Q: Which surface of ecdysozoan histone deacetylase 6 does this minibinder cover?

Target: MYAVVPLEWCPHLTQVTDVPVSGLKTSQPCEECQDHSENWVCLTCYKVLCGRFVNEHMLMHGITNEHYMVLSLSDLSVWCYSCDAYIHHSILHEVKRAAHLDKFGMDIPS

Starting binder: QNHSKEILKELLKEVFHLQEYGSSEEAFEEALERIERYLEHEEFDEETKKYLQELYKMAQRYFLRYYKPR

Computed backbone of the complex, before any changes:
């Protein structure tokens, strides 16, 4: 049985930047291929690009730009491409809150 | 009392809390079961029901990724 808590720290957390003033658009399609089905947002530059079950544009972006921290717009999990792991850390609170707000229309208290 | 929006707000807070604090598999599973029972046994207006269904789908995917990775 996998009773696994994600990594509580990763060296790439320093790449996470402030949520854009305009917020997040959780329904935004991939900026490269326009697919809507499974997208991530880069936590460094906030491009929205598709995951591995579509065309892997977010992975390509991460390799090219060395941006490793990404948030799933479908379920709000955070992945680090370099550490190959899901990450949980308090600095991710604000971006998760912004995503919850957009998906549900409510401000979620911390 | 059937306070649809209050129920939704409490469940949103619970899921957000579980995602923030790295809850045990059991605690997260219990939250998913609670949401499922609300969807099966409570009457909600259409808007609230849509949000609750979306919350459940999101939480279930998150749970699988964090506790049942492929």
């Amino acid at each position: 049985m996998y009773a696994v808590v994600p990594l509580e720290w990763c060296p790439h957390l320093t790449q996470v930047t402030d949520v854009p003033v305009s917020g997040l658009k959780t329904s935004q399609p991939c900026e490269e291929c326009q697919d809507h089905s499974e997208n991530w947002v880069c936590l460094t530059c906030y491009k929205v690009l598709c995951g591995r079950f579509v065309n892997e544009h977010m992975l390509m972006h991460g390799i090219t730009n060395e941006h490793y921290m990404v948030l799933s717009l479908s379920d709000l999990s955070v992945w680090c491409y370099s550490c190959d792991a899901y990450i949980h850390h308090s600095i991710l609170h604000e971006v998760k809150r912004a995503a919850h707000l957009d998906k549900f229309g409510m401000d979620i208290p911390s | 009392q059937n306070h649809s929006k209050e129920i939704l707000k409490e469940l949103l807070k619970e899921v957000f809390h579980l995602q923030e604090y790295g809850s045990s598999e059991e605690a997260f599973e219990e939250a998913l079961e609670r949401i499922e029972r609300y969807l099966e046994h409570e009457e909600f207006d259409e808007e609230t029901k849509k949000y609750l269904q979306e919350l459940y789908k999101m939480a279930q995917r998150y749970f699988l990724r964090y506790y049942k990775p492929r």

A: Binder helices 1 and 3 cover a helical patch around the target's His100 and Phe104, extending across Asp75 to the aromatic Trp40 and Tyr86. All structures and binding changes here are computed, with no measurement to confirm them.

Q: What does Glu20→Gln + Tyr21→Arg + Glu54→Leu do to the binder? Glu20 and, faintly, Tyr21 meet target His88; Glu54 pairs with target Lys103.

A: Computed binding drops sharply, and no reliable pose emerges. Removing two acids and adding arginine may suit this lysine-bearing surface poorly.

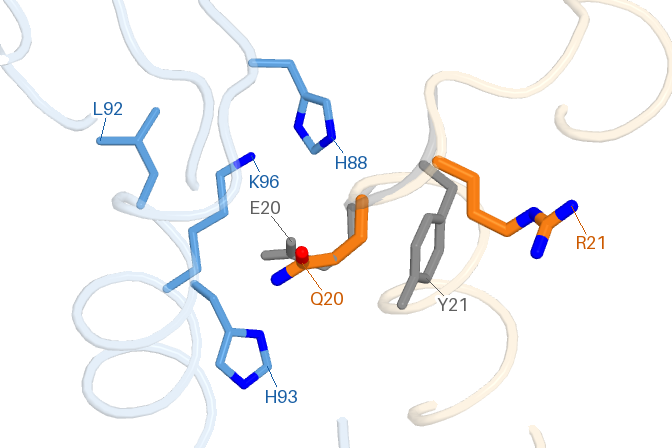
Glu20→Gln + Tyr21→Arg, overlaid on the earlier pose near target His88 and Lys96, with old side chains gray, new ones orange and target residues blue. Here and below, any dashes link polar atoms that lie close in one sampled model; the text goes by what most predictions agree on, which may be fewer bonds.

Q: Next is Phe16→Trp + Arg70→Pro. Phe16 lies against target His93, Lys96, His100 and Ile108; Arg70 has no steady partner.

A: The calculation favors it, making it the incumbent. Trp16 exchanges His93 for target Arg97, while Pro70 settles against target Trp40, Trp79 and Tyr86. Either the broader indole or proline's fit among aromatic rings could be responsible.

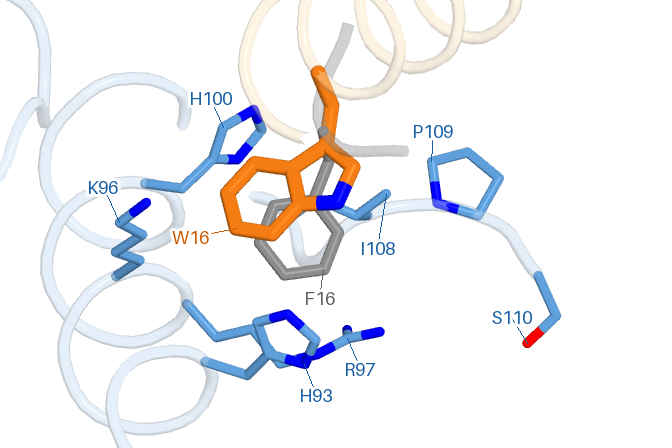
Phe16→Trp beside target Lys96, Arg97, His100 and Ile108.

Q: And Leu12→Lys + Tyr51→Gly? Both original residues touch target Phe104, and Leu12 also reaches His100 and Met106.

A: This variant scores far below the incumbent and cannot be placed confidently. Lysine probably brings charge into a greasy patch, while glycine removes a ring and may loosen helix 3.

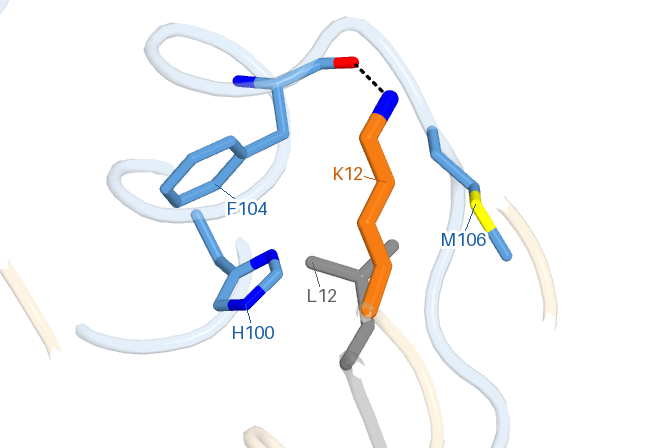
Leu12→Lys near target His100, Phe104 and Met106.

Q: What about Tyr51→Phe + Tyr66→Lys, where the tyrosines contact target Phe104 and Val4, respectively?

A: Computed binding goes down. Phe51 keeps Phe104 and adds target Met106, whereas Lys66 shifts to target Tyr2. Losing the ring at 66 is the likelier cost.

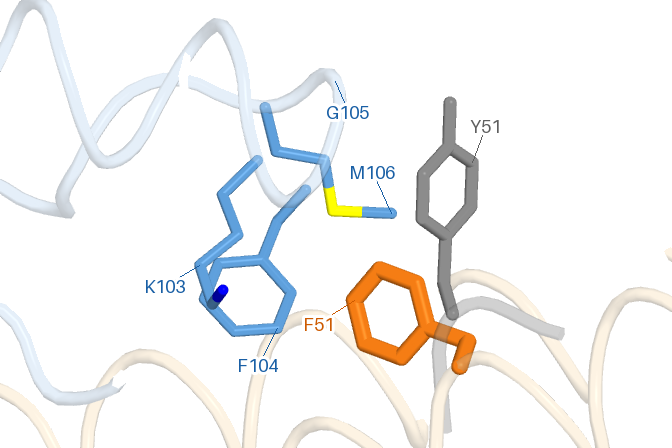
Tyr51→Phe beside target Phe104 and Met106.

Q: Leu12→Tyr + Arg61→Gly changes the leucine against target Phe104 and an arginine hydrogen-bonded to target Ser74. How does it fare?

A: It is strongly disfavored by the calculation, with no dependable pose. Tyrosine may crowd the leucine's site, or glycine may weaken the helix.

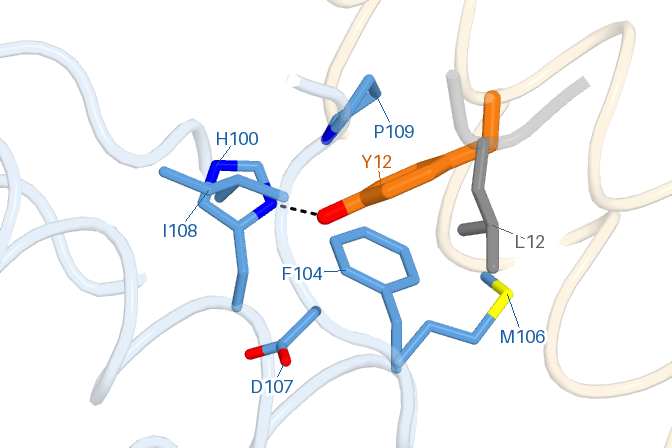
Leu12→Tyr near target His100, Phe104 and Met106.

Q: Take Leu12→Phe + Phe28→Met + Arg65→Val. Leu12 occupies the same patch, Phe28 lacks steady target contact, and Arg65 forms salt bridges with target Glu38 and Asp75.

A: Predicted binding falls steeply, leaving the pose uncertain. Valine cannot pair with those acids, and phenylalanine may fit poorly at 12.

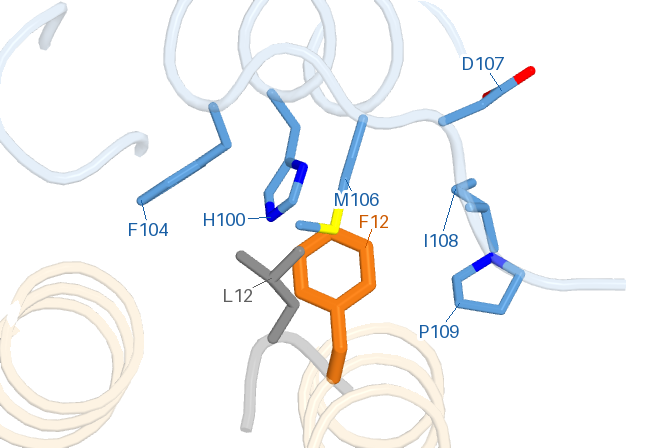
Leu12→Phe near target His100, Phe104 and Met106.

Q: How about Ser23→Leu + Glu25→Gln? Both originals only graze the target's N-terminal residues.

A: It scores below the incumbent. The replacements also make only glancing contact, but binder Glu20 loses its salt bridge to target Lys96 and its backbone hydrogen bond to His88, suggesting an indirect cost.

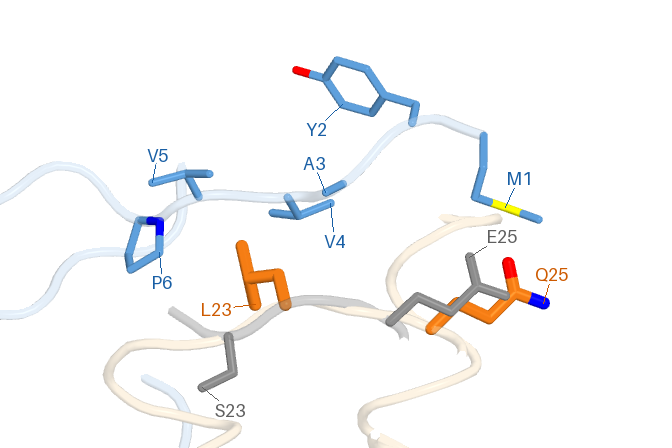
Ser23→Leu + Glu25→Gln beside target Met1, Tyr2 and Ala3.

Q: Consider Gln19→Arg + Glu20→Thr + Ser23→Trp. Gln19 hydrogen-bonds to the target's Asp75 backbone, Glu20 engages target His88, His93 and Lys96, and Ser23 brushes target Ala3.

A: The calculation disfavors it. Arg19 pairs with Asp75 and Trp23 makes a backbone hydrogen bond with Ala3, but Thr20 retains only packing against His88. Arg19 also approaches the positive Lys96, so repulsion may compound the lost bonds.

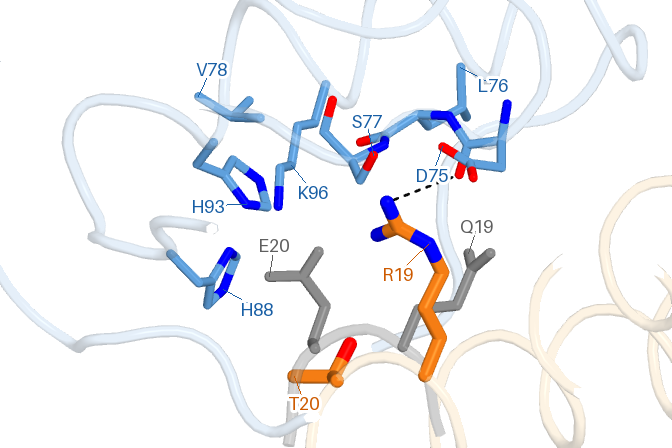
Gln19→Arg + Glu20→Thr among target Asp75, His88 and Lys96.

Q: What of Gln19→Ile + Arg61→Val + Leu64→Arg? Gln19 bonds to the target's Asp75 backbone and Arg61 to its Ser74; Leu64 has no regular partner.

A: Computed binding rises greatly, and this becomes the incumbent. Ile19 rests against target Ser77, Val61 against Ser74 and Asp75, and Arg64 forms a salt bridge with target Glu38. Compact nonpolar side chains may cover this surface at less cost in displaced water, though the three contributions cannot be separated.

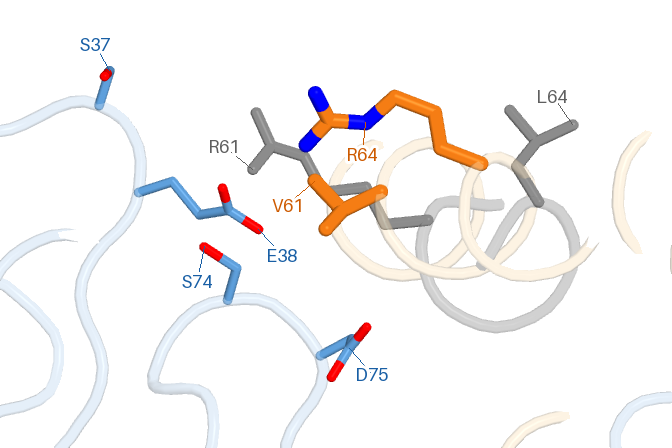
Arg61→Val + Leu64→Arg near target Glu38, Ser74 and Asp75.

Q: And Leu12→Ile + Arg65→Phe? Leu12 touches target Phe104, Met106 and Pro109, while Arg65 bridges target Glu38 and Asp75.

A: It scores far lower, without a trustworthy pose. Phenylalanine could meet the neighboring aromatics but cannot balance the acids, and isoleucine's earlier branching may also matter.

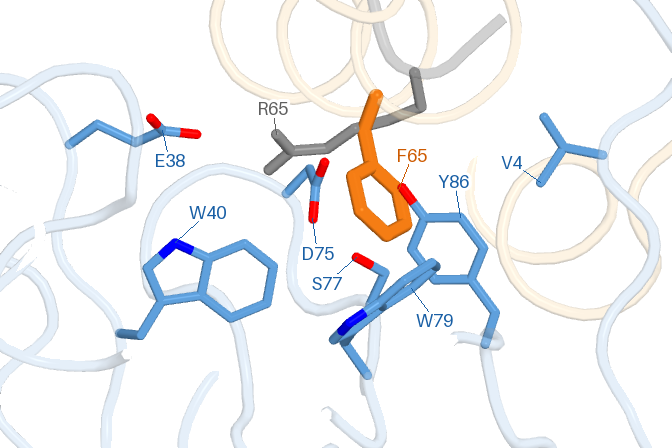
Arg65→Phe, overlaid on the earlier pose near target Glu38, Trp40, Asp75 and Tyr86.

Q: Then comes Glu20→Asn + Glu29→Arg. Glu20 hydrogen-bonds to target His88 and pairs with Lys96; Glu29 has no lasting target contact.

A: Computed binding goes up, so both mutations join the incumbent. Asn20 hydrogen-bonds to His88 and Lys96, suggesting a short neutral amide can replace the acid. Arg29 finds no steady partner, and contacts cannot explain any contribution from it.

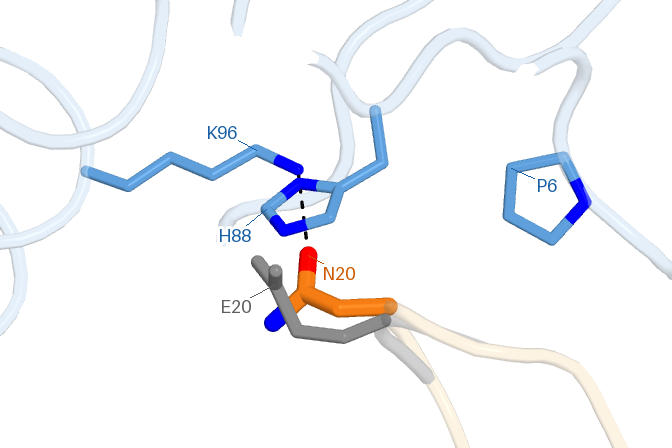
Glu20→Asn beside target His88 and Lys96.

Q: What happens with Lys9→Arg + Glu25→Pro? Lys9 meets target Pro109, and Glu25 skims target Met1 and Tyr2.

A: Predicted binding is essentially unchanged, and the incumbent stays. Arg9 preserves the contact and Pro25 sits closer against Met1 and Tyr2, apparently adding little at this edge.

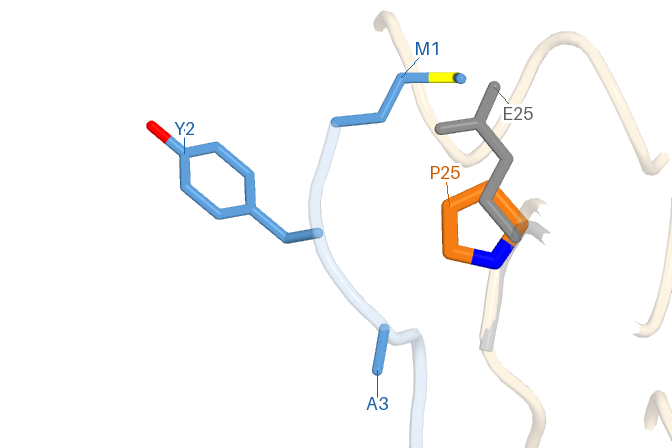
Glu25→Pro beside target Met1, Tyr2 and Ala3.

Q: In Glu54→Asp + Leu55→Phe, both original residues touch target Phe104, and Glu54 pairs with Lys103. What follows?

A: The calculation heavily disfavors it. Both still reach Phe104, but the salt bridge disappears and binder Leu12 loses target His100 and Phe104. The bulkier Phe55 may be displacing Leu12.

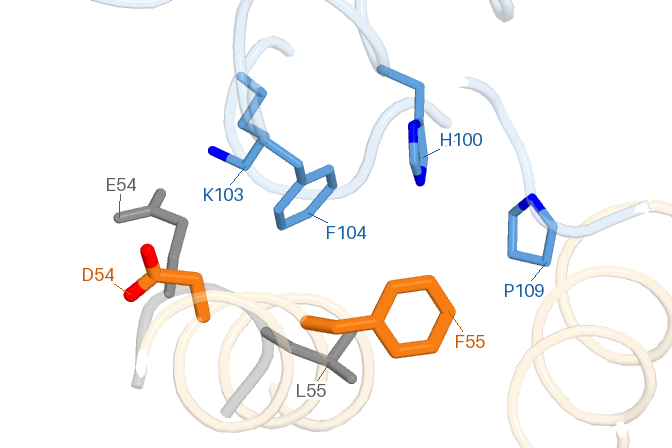
Glu54→Asp + Leu55→Phe near target Lys103 and Phe104.

Q: And Tyr51→Asn + Pro69→Gly? Tyr51 leans on target Phe104; Pro69 touches target Trp79 and bonds through its backbone to target Arg52.

A: It scores level with the incumbent, which remains. Asn51 still contacts Phe104 and hydrogen-bonds to its backbone; Gly69 keeps the Arg52 bond but loses Trp79. Neither ring seems essential.

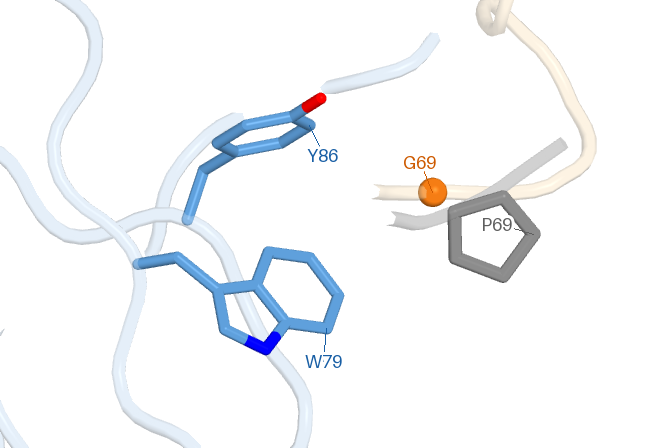
Pro69→Gly near target Trp79 and Tyr86.

Q: What about Glu54→Gln + Tyr66→Trp? Glu54 pairs with target Lys103, and Tyr66 lies along target Tyr2, Ala3 and Val4.

A: Computed binding holds steady, so neither is kept. Gln54 gives up the salt bridge, while Trp66 covers Ala3 and Val4 and hydrogen-bonds to Tyr2's backbone. Either that bridge matters little or tryptophan compensates.

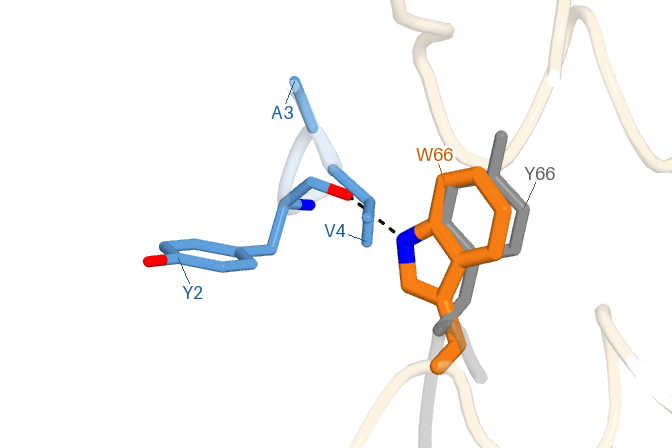
Tyr66→Trp beside target Tyr2, Ala3 and Val4.

Q: How does Glu25→Asp + Tyr66→Glu compare? Glu25 grazes the same target N-terminal stretch that Tyr66 covers.

A: It scores far below the incumbent. Asp25 gains a hydrogen bond to target Ala3's backbone, but Glu66 hardly reaches the stretch, and binder Ser23 loses its backbone bond to target Val4. As with lysine, a charged side chain seems a poor substitute for the ring.

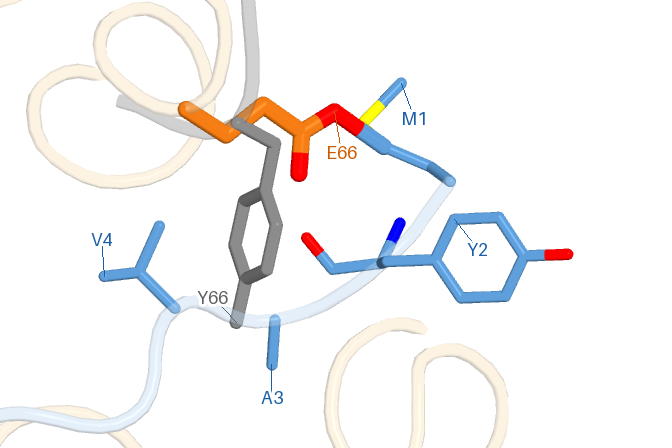
Tyr66→Glu near target Met1, Tyr2, Ala3 and Val4.

Q: And Ile19→Arg + Leu55→Thr, where Ile19 contacts target Ser77 and Leu55 target Phe104?

A: Computed binding goes down sharply. Arg19 bonds to the target's Leu76 backbone but again nears Lys96. Thr55 loses steady contact, and binder Leu12 parts from target His100 and Phe104. Repulsion and a loosened hydrophobic cluster could both contribute.

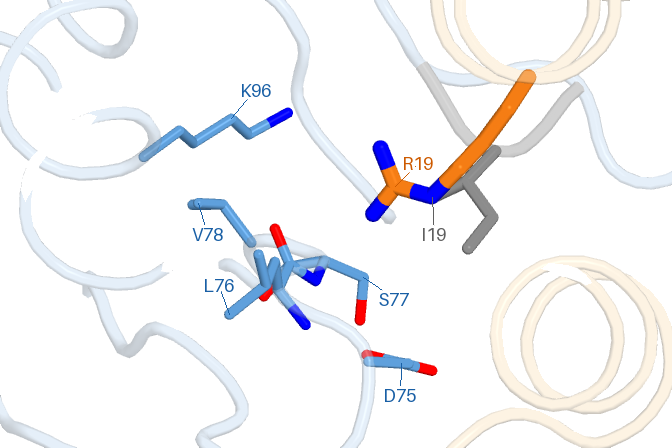
Ile19→Arg among target Leu76, Ser77 and Lys96.

Q: Which design comes out best?

A: The one carrying Phe16→Trp + Gln19→Ile + Glu20→Asn + Glu29→Arg + Arg61→Val + Leu64→Arg + Arg70→Pro. It scores far above the start with a confidently modelled interface, although Arg64's salt bridge no longer appears.

Final binder: QNHSKEILKELLKEVWHLINYGSSEEAFREALERIERYLEHEEFDEETKKYLQELYKMAQVYFRRYYKPP

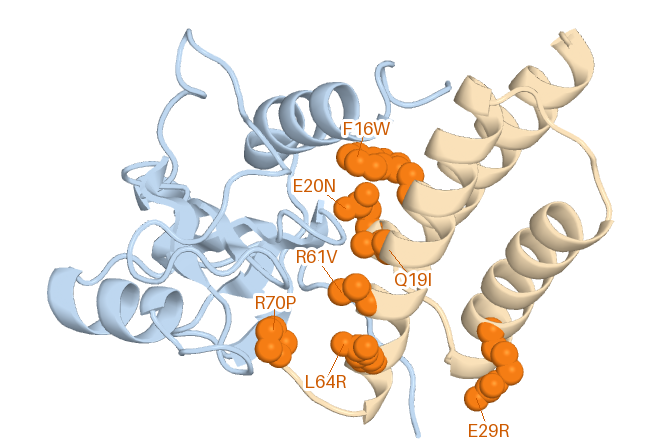
The final complex, with the target pale blue, the binder pale orange and side chains changed from the start as orange spheres.

Q: What does this target want from a binder?

A: The predictions favor leucines at binder positions 12 and 55 against target Phe104, with Met58 alongside and Trp16 over target Lys96 and His100. They favor Arg65 between target Glu38 and Asp75, compact nonpolar residues at 19 and 61, and a short hydrogen-bonding residue at 20. An aromatic at 66 suits the target's N-terminus, and Pro70 suits its aromatic cluster.

They argue against arginine at 19, charge at 66, and replacing Leu12, Leu55 or Arg65. Because mutations always come in combination, each preference remains an inference.